Scientist: The target is a phage head-tail adapter protein from Candidatus Komeilibacteria, possibly just one domain of it, and the starting design is a 93-residue minibinder.

Target: MSLLDRRLTMSRPPLGLALSHDSIGQAEVTVHAWRQFRARAHQLRQWQARSRVVSAISLSFKQGLAVRPSPYEAVMARRQRRARTVWFICDNRFRVKHVVALSRKGQQKIVTVVPF

Starting design: DDDTEVEVELYSDDGDIEVEVEFFGDDHVVVILKDDDGDIKVSILINKKTGEVVQQLDFYDDDEEIDYNVTATYDPKTNKLTIVLTNVKLRKQ

This is the structural model for those sequences.
């Protein structure tokens, strides 16, 4: 047991991390979306600690604006069998769009992060 | 109709990945990678006139630890689409 479970728990804050947005309420950040944000967000390379990545994605999502998806984005999102509703939260500071889907269980999730 | 030549190159073991090519409007082609359940894992929007990738959407299941390294190259002069898949990890036994 004692595999330093507290650190393993802290190393997975994107699982179960809920972010608030005025337009859509709360959404859970997936591991994939967190990895994509870390890899793709503009200026994030200047941040030095993992806790700053979590703070940065929270800030990015909160300060982003809900935008209408492009026709391409809308079609691809609707073809996903797992998603029923897709929101795009566009943040110009980190130059990313957060893609939010509604799971089959009714949970909103940030499923990926698209750079622009 | 457009008789686009499609070539798929795989450099690693490829599980149950399906590649589809569709037209999107008059000026775009879309490359779609699906798993065996029909879920889209990657889609790539390409401008047919320039061959430029306009946008790529990645859709990963959190339960999958798969890196989909996909490159799509379209040559408008030859109407040939080349799709390269590398380093696909599959969780099937």
């Amino acid at each position: 047991m004692s595999l330093l479970d507290r650190r393993l728990t802290m190393s997975r804050p994107p699982l179960g991390l809920a972010l608030s947005h005025d337009s859509i309420g709360q959404a859970e950040v997936t591991v994939h979306a967190w990895r994509q944000f870390r890899a793709r967000a503009h200026q994030l390379r200047q941040w030095q600690a993992r806790s700053r990545v979590v703070s940065a994605i929270s800030l990015s999502f909160k300060q982003g604006l809900a935008v209408r998806p492009s026709p391409y984005e809308a079609v691809m999102a609707r073809r996903q069998r797992r998603a029923r509703t897709v929101w795009f939260i566009c943040d110009n500071r980190f130059r990313v769009k957060h893609v939010v889907a509604l799971s089959r269980k009714g949970q909103q999730k940030i499923v990926t992060v698209v750079p622009f | 109709d457009d008789d686009t030549e499609v070539e798929v190159e795989l450099y690693s073991d490829d599980g149950d990945i399906e590649v589809e090519v569709e037209f999107f409007g008059d000026d775009h082609v879309v490359v779609i990678l699906k798993d065996d359940d029909g879920d889209i894992k990657v889609s790539i929007l390409i401008n047919k006139k320039t061959g430029e990738v306009v946008q790529q959407l990645d859709f990963y299941d959190d339960d999958e630890e798969i890196d989909y390294n996909v490159t799509a190259t379209y040559d408008p002069k030859t109407n040939k689409l080349t799709i390269v898949l590398t380093n696909v990890k599959l969780r099937k036994q």

How do they sit together?

Colleague: The binder lays its strands against a target helix. Binder residues Phe24, Val30, Ile32, Ser43, Leu45 and Leu57 cover the patch around the target's Tyr72 and Met76, while Glu22 pairs with the target's Arg79. Further along, the binder's Asp58 and Tyr60 meet the target's His32. These structures are computed rather than measured, and every effect we discuss comes from a model's rating of the interface.

Scientist: Each step builds on the baseline, the best design so far. What about serine in place of Asp37 and arginine in place of Asp58? Asp37 has a backbone hydrogen bond to the target's Arg81, and Asp58 touches the target's His32 and forms a salt bridge with its Arg40.

Colleague: Predicted binding is reduced, and the model finds no reliable pose. A positive charge facing Arg40 may be unfavorable, though either substitution could be responsible.

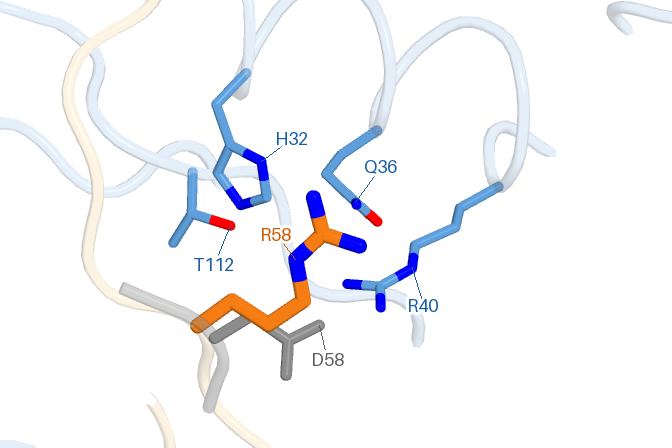
Arginine in place of Asp58, overlaid on the earlier pose near target His32 and Arg40, with the old side chain gray, the new one orange and target residues blue. These views use one predicted model apiece and draw its polar contacts as dashes; the discussion ignores those that don't recur across predictions.

Scientist: And glutamate in place of Asp58, alone, beside that same histidine and arginine?

Colleague: It is predicted to bind far better and becomes the baseline. Glu58 keeps both contacts and adds hydrogen bonds to the target's His32 and Thr112. The pose shifts, and the binder's Ile40 loses a backbone hydrogen bond to the target's Gln80. The extra methylene probably lets the same charge reach its partners more comfortably.

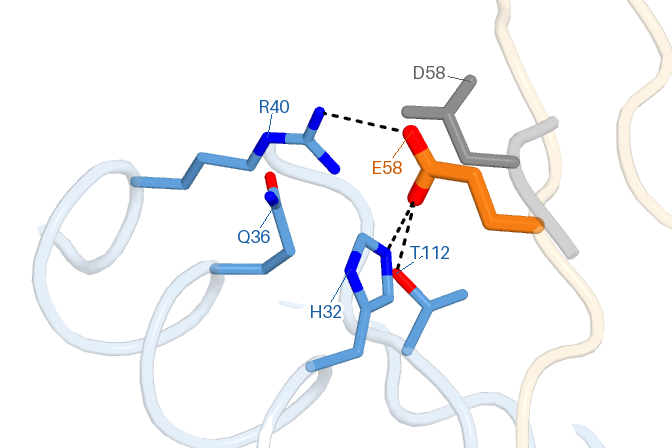
Glutamate in place of Asp58, with target His32, Arg40 and Thr112.

Scientist: Next come tyrosine in place of Phe24 and alanine in place of Gln55. Phe24 rests on the target's Pro71, Tyr72 and Val75. Gln55 lies against its Tyr72, Glu73 and Val114, hydrogen bonding to Glu73.

Colleague: Predicted affinity decreases sharply, and the binder's placement becomes uncertain. Alanine cannot make that side-chain hydrogen bond, and tyrosine brings a hydroxyl to a greasy patch, so both could contribute.

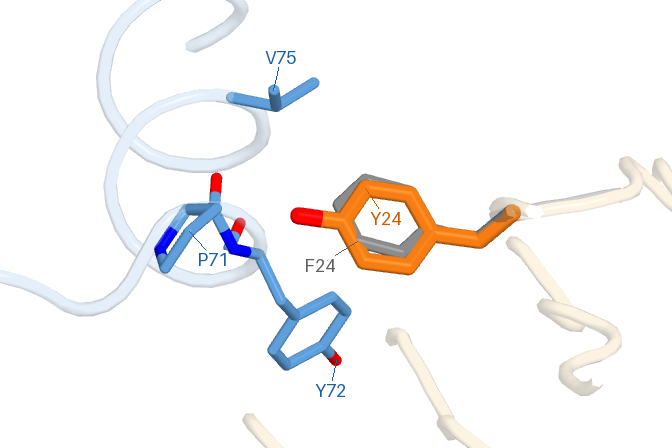
Tyrosine in place of Phe24, overlaid on the earlier pose by target Pro71, Tyr72 and Val75.

Scientist: How about leucine in place of Ile32 and phenylalanine in place of Leu90? Ile32 contacts the target's Met76, and Leu90 only grazes its Arg35.

Colleague: The modelled interaction gets much weaker, with no dependable pose. Both positions lie in strands, so the altered shapes might disturb the binder's own packing.

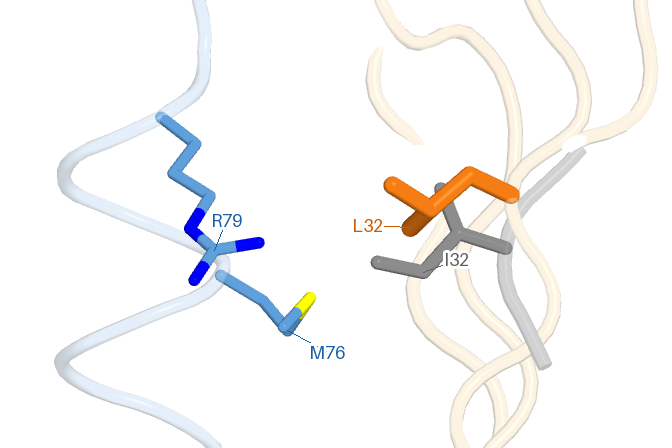
Leucine in place of Ile32, overlaid on the earlier pose near target Met76 and Arg79.

Scientist: Take threonine in place of Glu22 and histidine in place of Glu58. Those glutamates form salt bridges with the target's Arg79 and Arg40, respectively, and Glu58 also bonds to its His32 and Thr112.

Colleague: By the model, that design is much less likely to bind, and it has no settled position. Removing acids that face arginines is a plausible cause, though their shares can't be separated.

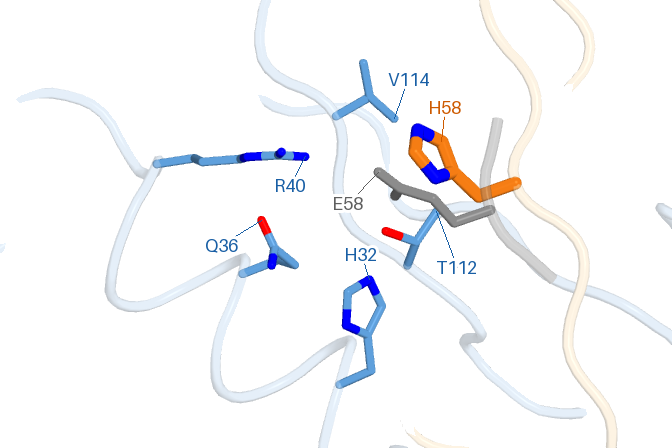
Histidine in place of Glu58, with target His32, Arg40 and Thr112.

Scientist: What does tryptophan in place of Leu90 do, given that the leucine just brushes the target's Arg35?

Colleague: Predicted binding is greatly reduced, and no trustworthy complex emerges. So faint a contact doesn't explain that. Perhaps a large ring fits poorly in this strand, which would also be consistent with the phenylalanine variant.

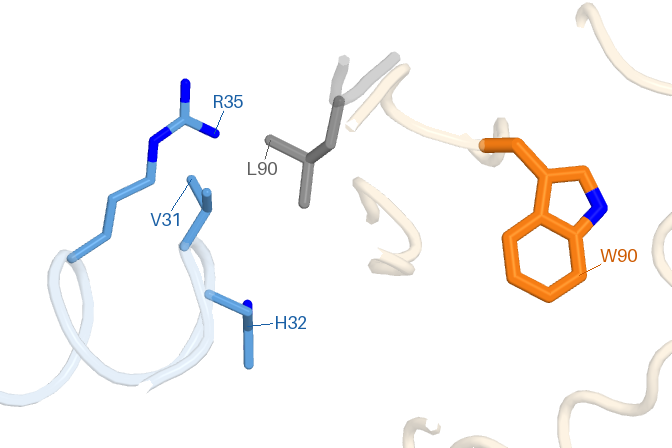
Tryptophan in place of Leu90, overlaid on the earlier pose near target Val31, His32 and Arg35.

Scientist: Now glutamine in place of Asp39 and phenylalanine in place of Leu57. Asp39 forms a salt bridge with the target's Arg81 and leans on its Arg82, while Leu57 nestles against its Tyr72, Glu73 and Met76.

Colleague: This pair is predicted to bind much worse, without a clear pose. Glutamine gives up the charge that suits those arginines, and phenylalanine may crowd the helix.

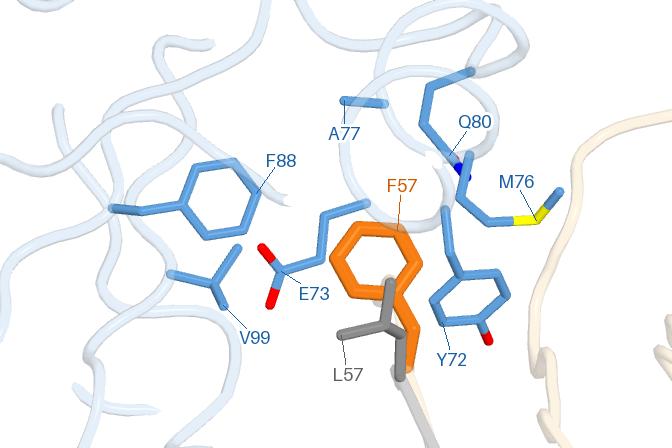
Phenylalanine in place of Leu57, with target residues including Tyr72, Glu73 and Met76.

Scientist: What if tyrosine in place of Phe24 comes by itself, where the ring covers the target's Pro71, Tyr72 and Val75?

Colleague: Predicted affinity decreases steeply. Tyr24 still touches Tyr72 and hydrogen bonds to its backbone, but leaves Pro71 and Val75. Elsewhere, the binder's Ile40 regains its bond to Gln80, its Ser43 stops packing against Tyr72, and its Lys34 comes near the like-charged target Arg79. The new bonds apparently don't repay the lost packing and possible repulsion.

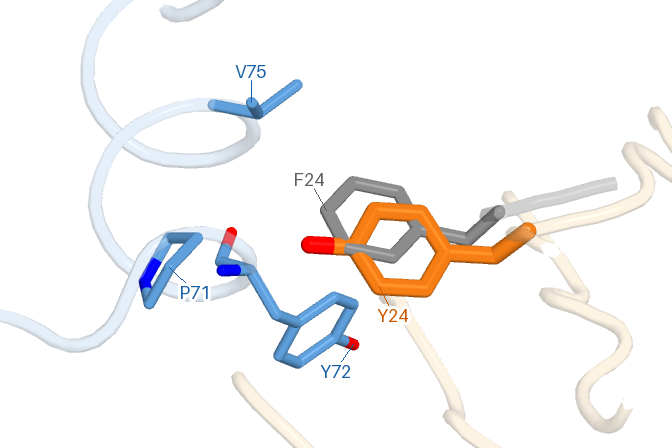
Tyrosine in place of Phe24, with target Pro71, Tyr72 and Val75.

Scientist: And isoleucine in place of Glu58, the residue engaging the target's His32, Thr112 and Arg40?

Colleague: The modelled interaction gets far weaker, and the model can't place the binder with confidence. A hydrocarbon side chain offers neither hydrogen bonds nor charge, which this polar site seems to need.

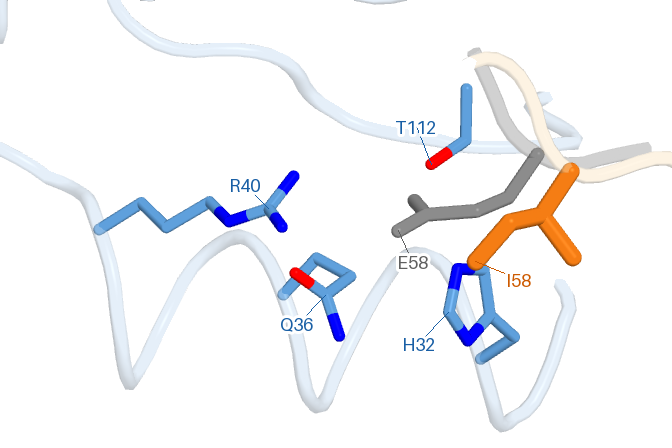
Isoleucine in place of Glu58, with target His32, Arg40 and Thr112.

Scientist: Consider glycine in place of Gln56 and valine in place of Lys77. Gln56 skims the target's Val114, and Lys77, in a loop, has no lasting target contact.

Colleague: Predicted binding is greatly improved, so both are carried into the baseline. Gly56 lightly touches the target's Tyr72 and Val114, and Val77 makes no consistent contact. The binder's Ile40 recovers its backbone bond to Gln80, while its Gln55 packs less against Glu73. These changes hardly explain the gain. Dropping a side chain might let the strand settle, but neither substitution can take the credit alone.

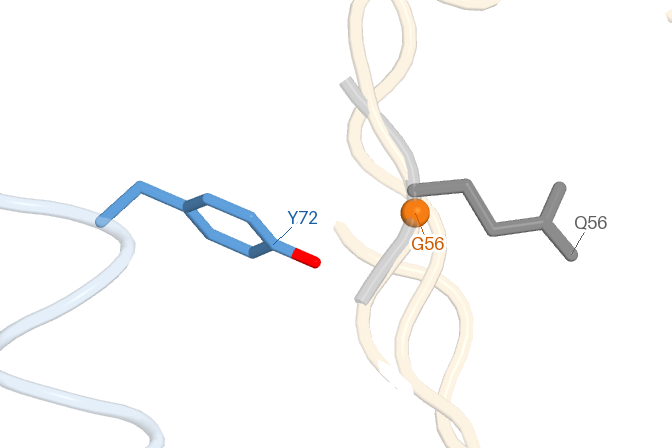
Glycine in place of Gln56, with target Tyr72.

Scientist: What about valine in place of Ile32 and arginine in place of Leu45? Ile32 now only grazes the target's Arg79, and Leu45 sits against its Tyr72.

Colleague: That is predicted to bind far worse, and no convincing arrangement appears. Arginine puts a charge in the hydrophobic cover over Tyr72, and the smaller valine may loosen nearby packing.

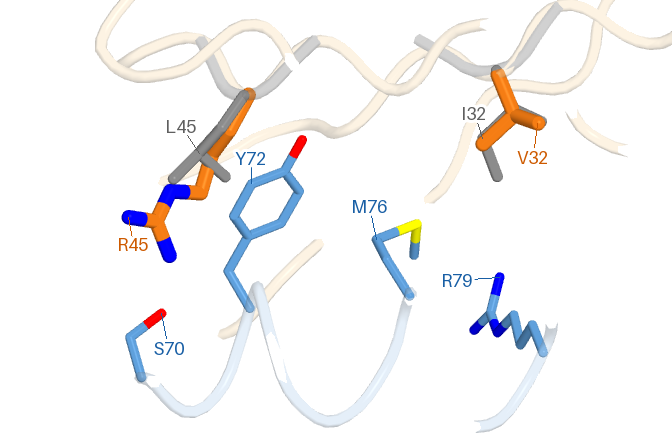
Arginine in place of Leu45 and valine in place of Ile32, overlaid on the earlier pose near target Tyr72, Met76 and Arg79.

Scientist: Then tryptophan in place of Gly38, a loop residue in slight contact with the target's Arg81?

Colleague: Predicted affinity decreases substantially. The pose shifts, and Trp38 finds no stable partner on the target. The loop may rely on glycine's backbone freedom to present the neighboring aspartates to the target's arginines.

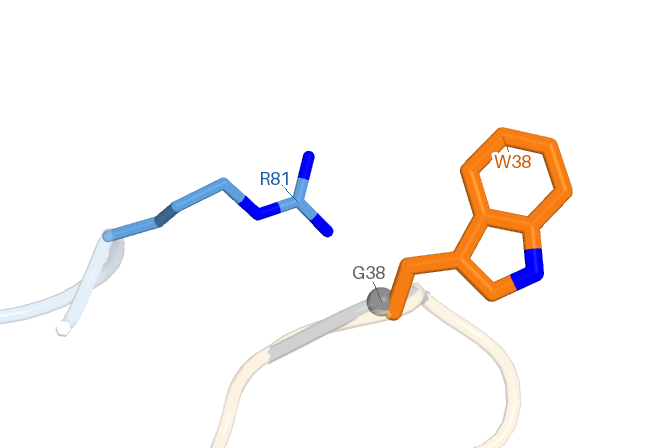
Tryptophan in place of Gly38, with target Arg81.

Scientist: Suppose we have leucine in place of Ser43 and asparagine in place of Glu58. Ser43 touches the target's Tyr72 and Met76, hydrogen bonding to Tyr72 through backbone and side chain. Glu58 bonds to the target's His32 and Thr112.

Colleague: The model rates it much less likely to bind and leaves its pose unresolved. Leucine swaps a hydroxyl for bulk, and asparagine is shorter than glutamate and neutral. Either might be costly.

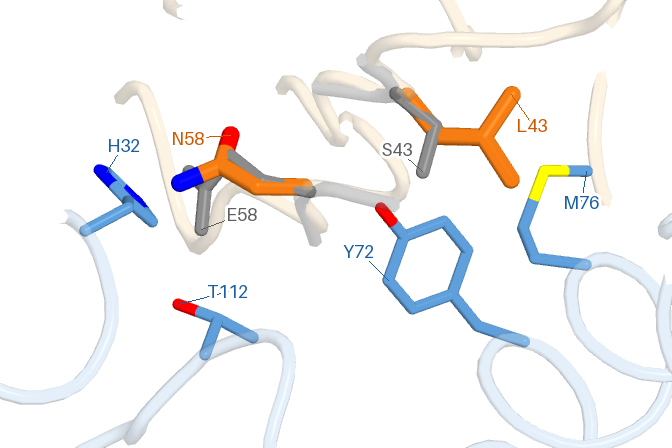
Leucine in place of Ser43 and asparagine in place of Glu58, overlaid on the earlier pose near target His32, Tyr72, Met76 and Thr112.

Scientist: How about glutamine in place of Gly56 and aspartate in place of Glu58? The glycine lightly touches the target's Tyr72 and Val114, and the glutamate holds its His32 and Thr112.

Colleague: Predicted binding is reduced by a wide margin. Yet Asp58 keeps those hydrogen bonds and adds a salt bridge to Arg40 and a backbone bond to Thr112. Gln56 brushes Arg40 and Val114, and the binder's Ile32 and Gln55 regain packing on Met76 and Glu73. The contacts don't account for the loss, so hydrogen bonds alone can't be glutamate's whole advantage. Val77 remains, so it isn't enough to offset these two reversions.

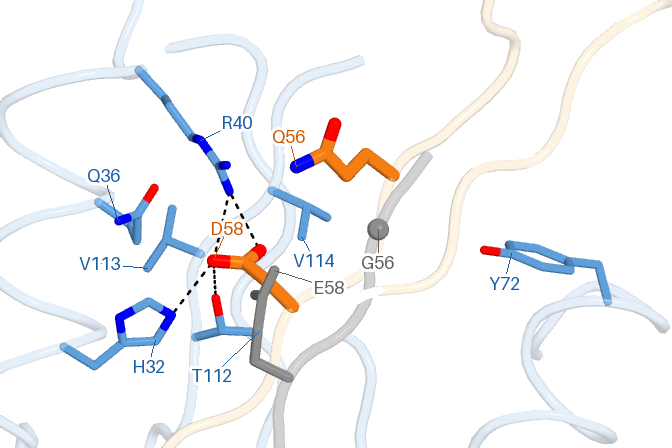
Aspartate in place of Glu58 and glutamine in place of Gly56, with target residues including His32, Arg40, Thr112 and Val114.

Scientist: And aspartate in place of Glu58, at that same His32 and Thr112 site, with tyrosine in place of Asp62, which forms a salt bridge with the target's Lys109?

Colleague: The modelled interaction gets considerably weaker, with no firm pose. Tyrosine cannot keep the salt bridge, and the shorter acid may again fit less well.

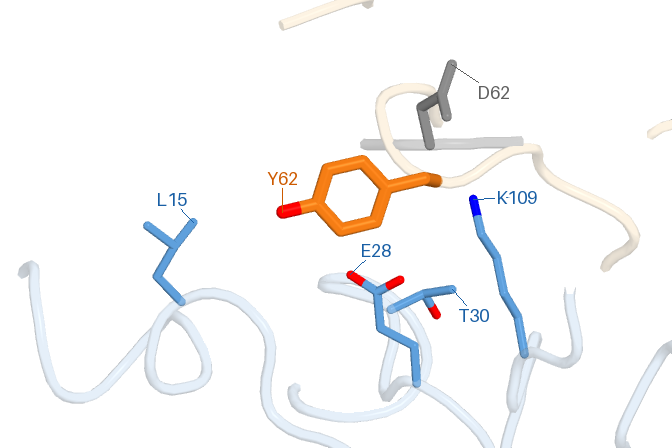
Tyrosine in place of Asp62, overlaid on the earlier pose near target Glu28, Thr30 and Lys109.

Scientist: Next, methionine in place of Leu57 and isoleucine in place of Glu65. Leu57 contacts the target's Tyr72, Glu73 and Met76. Glu65 hydrogen bonds to its His32 and pairs with its Arg35.

Colleague: They are predicted to bind much worse, and the docking is uncertain. Isoleucine can make neither polar interaction, and flexible methionine may fill leucine's space less snugly.

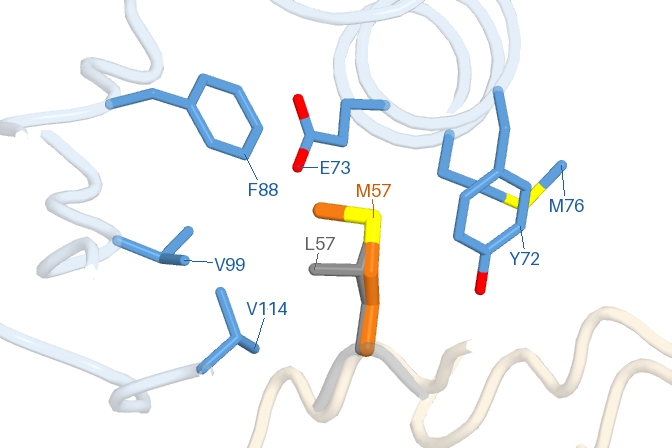
Methionine in place of Leu57, overlaid on the earlier pose near target Tyr72, Glu73 and Met76.

Scientist: What of alanine in place of Ser43 and alanine in place of Glu58? The serine bonds to the target's Tyr72, and the glutamate to its His32 and Thr112.

Colleague: Predicted affinity decreases heavily, with no credible pose. Both side chains lose their ability to hydrogen bond, a likely cause, although serine's own share stays unknown.

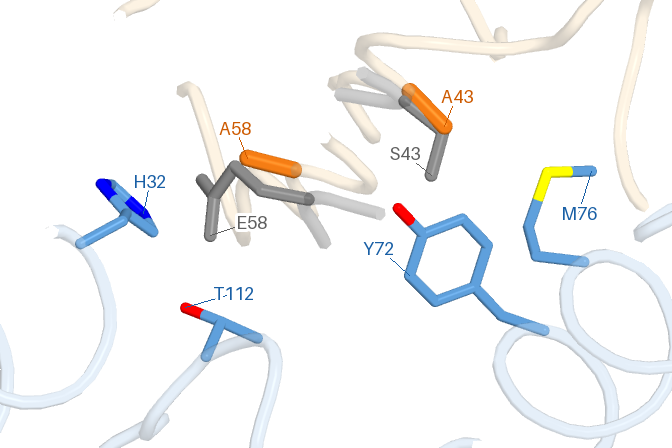
Alanine in place of both Ser43 and Glu58, overlaid on the earlier pose near target His32, Tyr72, Met76 and Thr112.

Scientist: Which design is best overall?

Colleague: The one with glutamate in place of Asp58, glycine in place of Gln56 and valine in place of Lys77. It is predicted to bind far better than the start, with a confidently modelled interface.

Final design: DDDTEVEVELYSDDGDIEVEVEFFGDDHVVVILKDDDGDIKVSILINKKTGEVVQGLEFYDDDEEIDYNVTATYDPVTNKLTIVLTNVKLRKQ

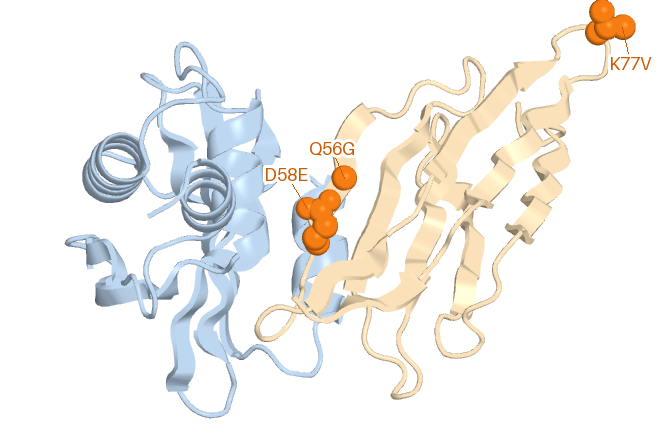
The whole final complex, with the target pale blue, the binder pale orange and side chains that differ from the start as orange spheres.

Scientist: So what does this target want from a binder?

Colleague: The predictions favor a close hydrophobic cover over the target's Tyr72 and Met76, supplied by the binder's Phe24, Val30, Leu45 and Leu57, with small, polar Ser43 bonding to Tyr72 and Gln55 to Glu73. Around that, they favor acids facing the target's basic residues: Glu22 for Arg79, Asp37 and Asp39 for Arg81 and Arg82, Asp62 for Lys109, and Glu65 for Arg35. The binder's position 58 does best as glutamate, reaching the target's His32 and Thr112, and Gly56 and Val77 are favored as a pair.

The clearest things to avoid in the binder, because single substitutions show them, are a hydroxyl on the ring at 24, isoleucine at 58, and tryptophan at 38 or 90. The predictions also lean against removing the other acids or reshaping the hydrophobic cover, though that evidence comes from paired substitutions.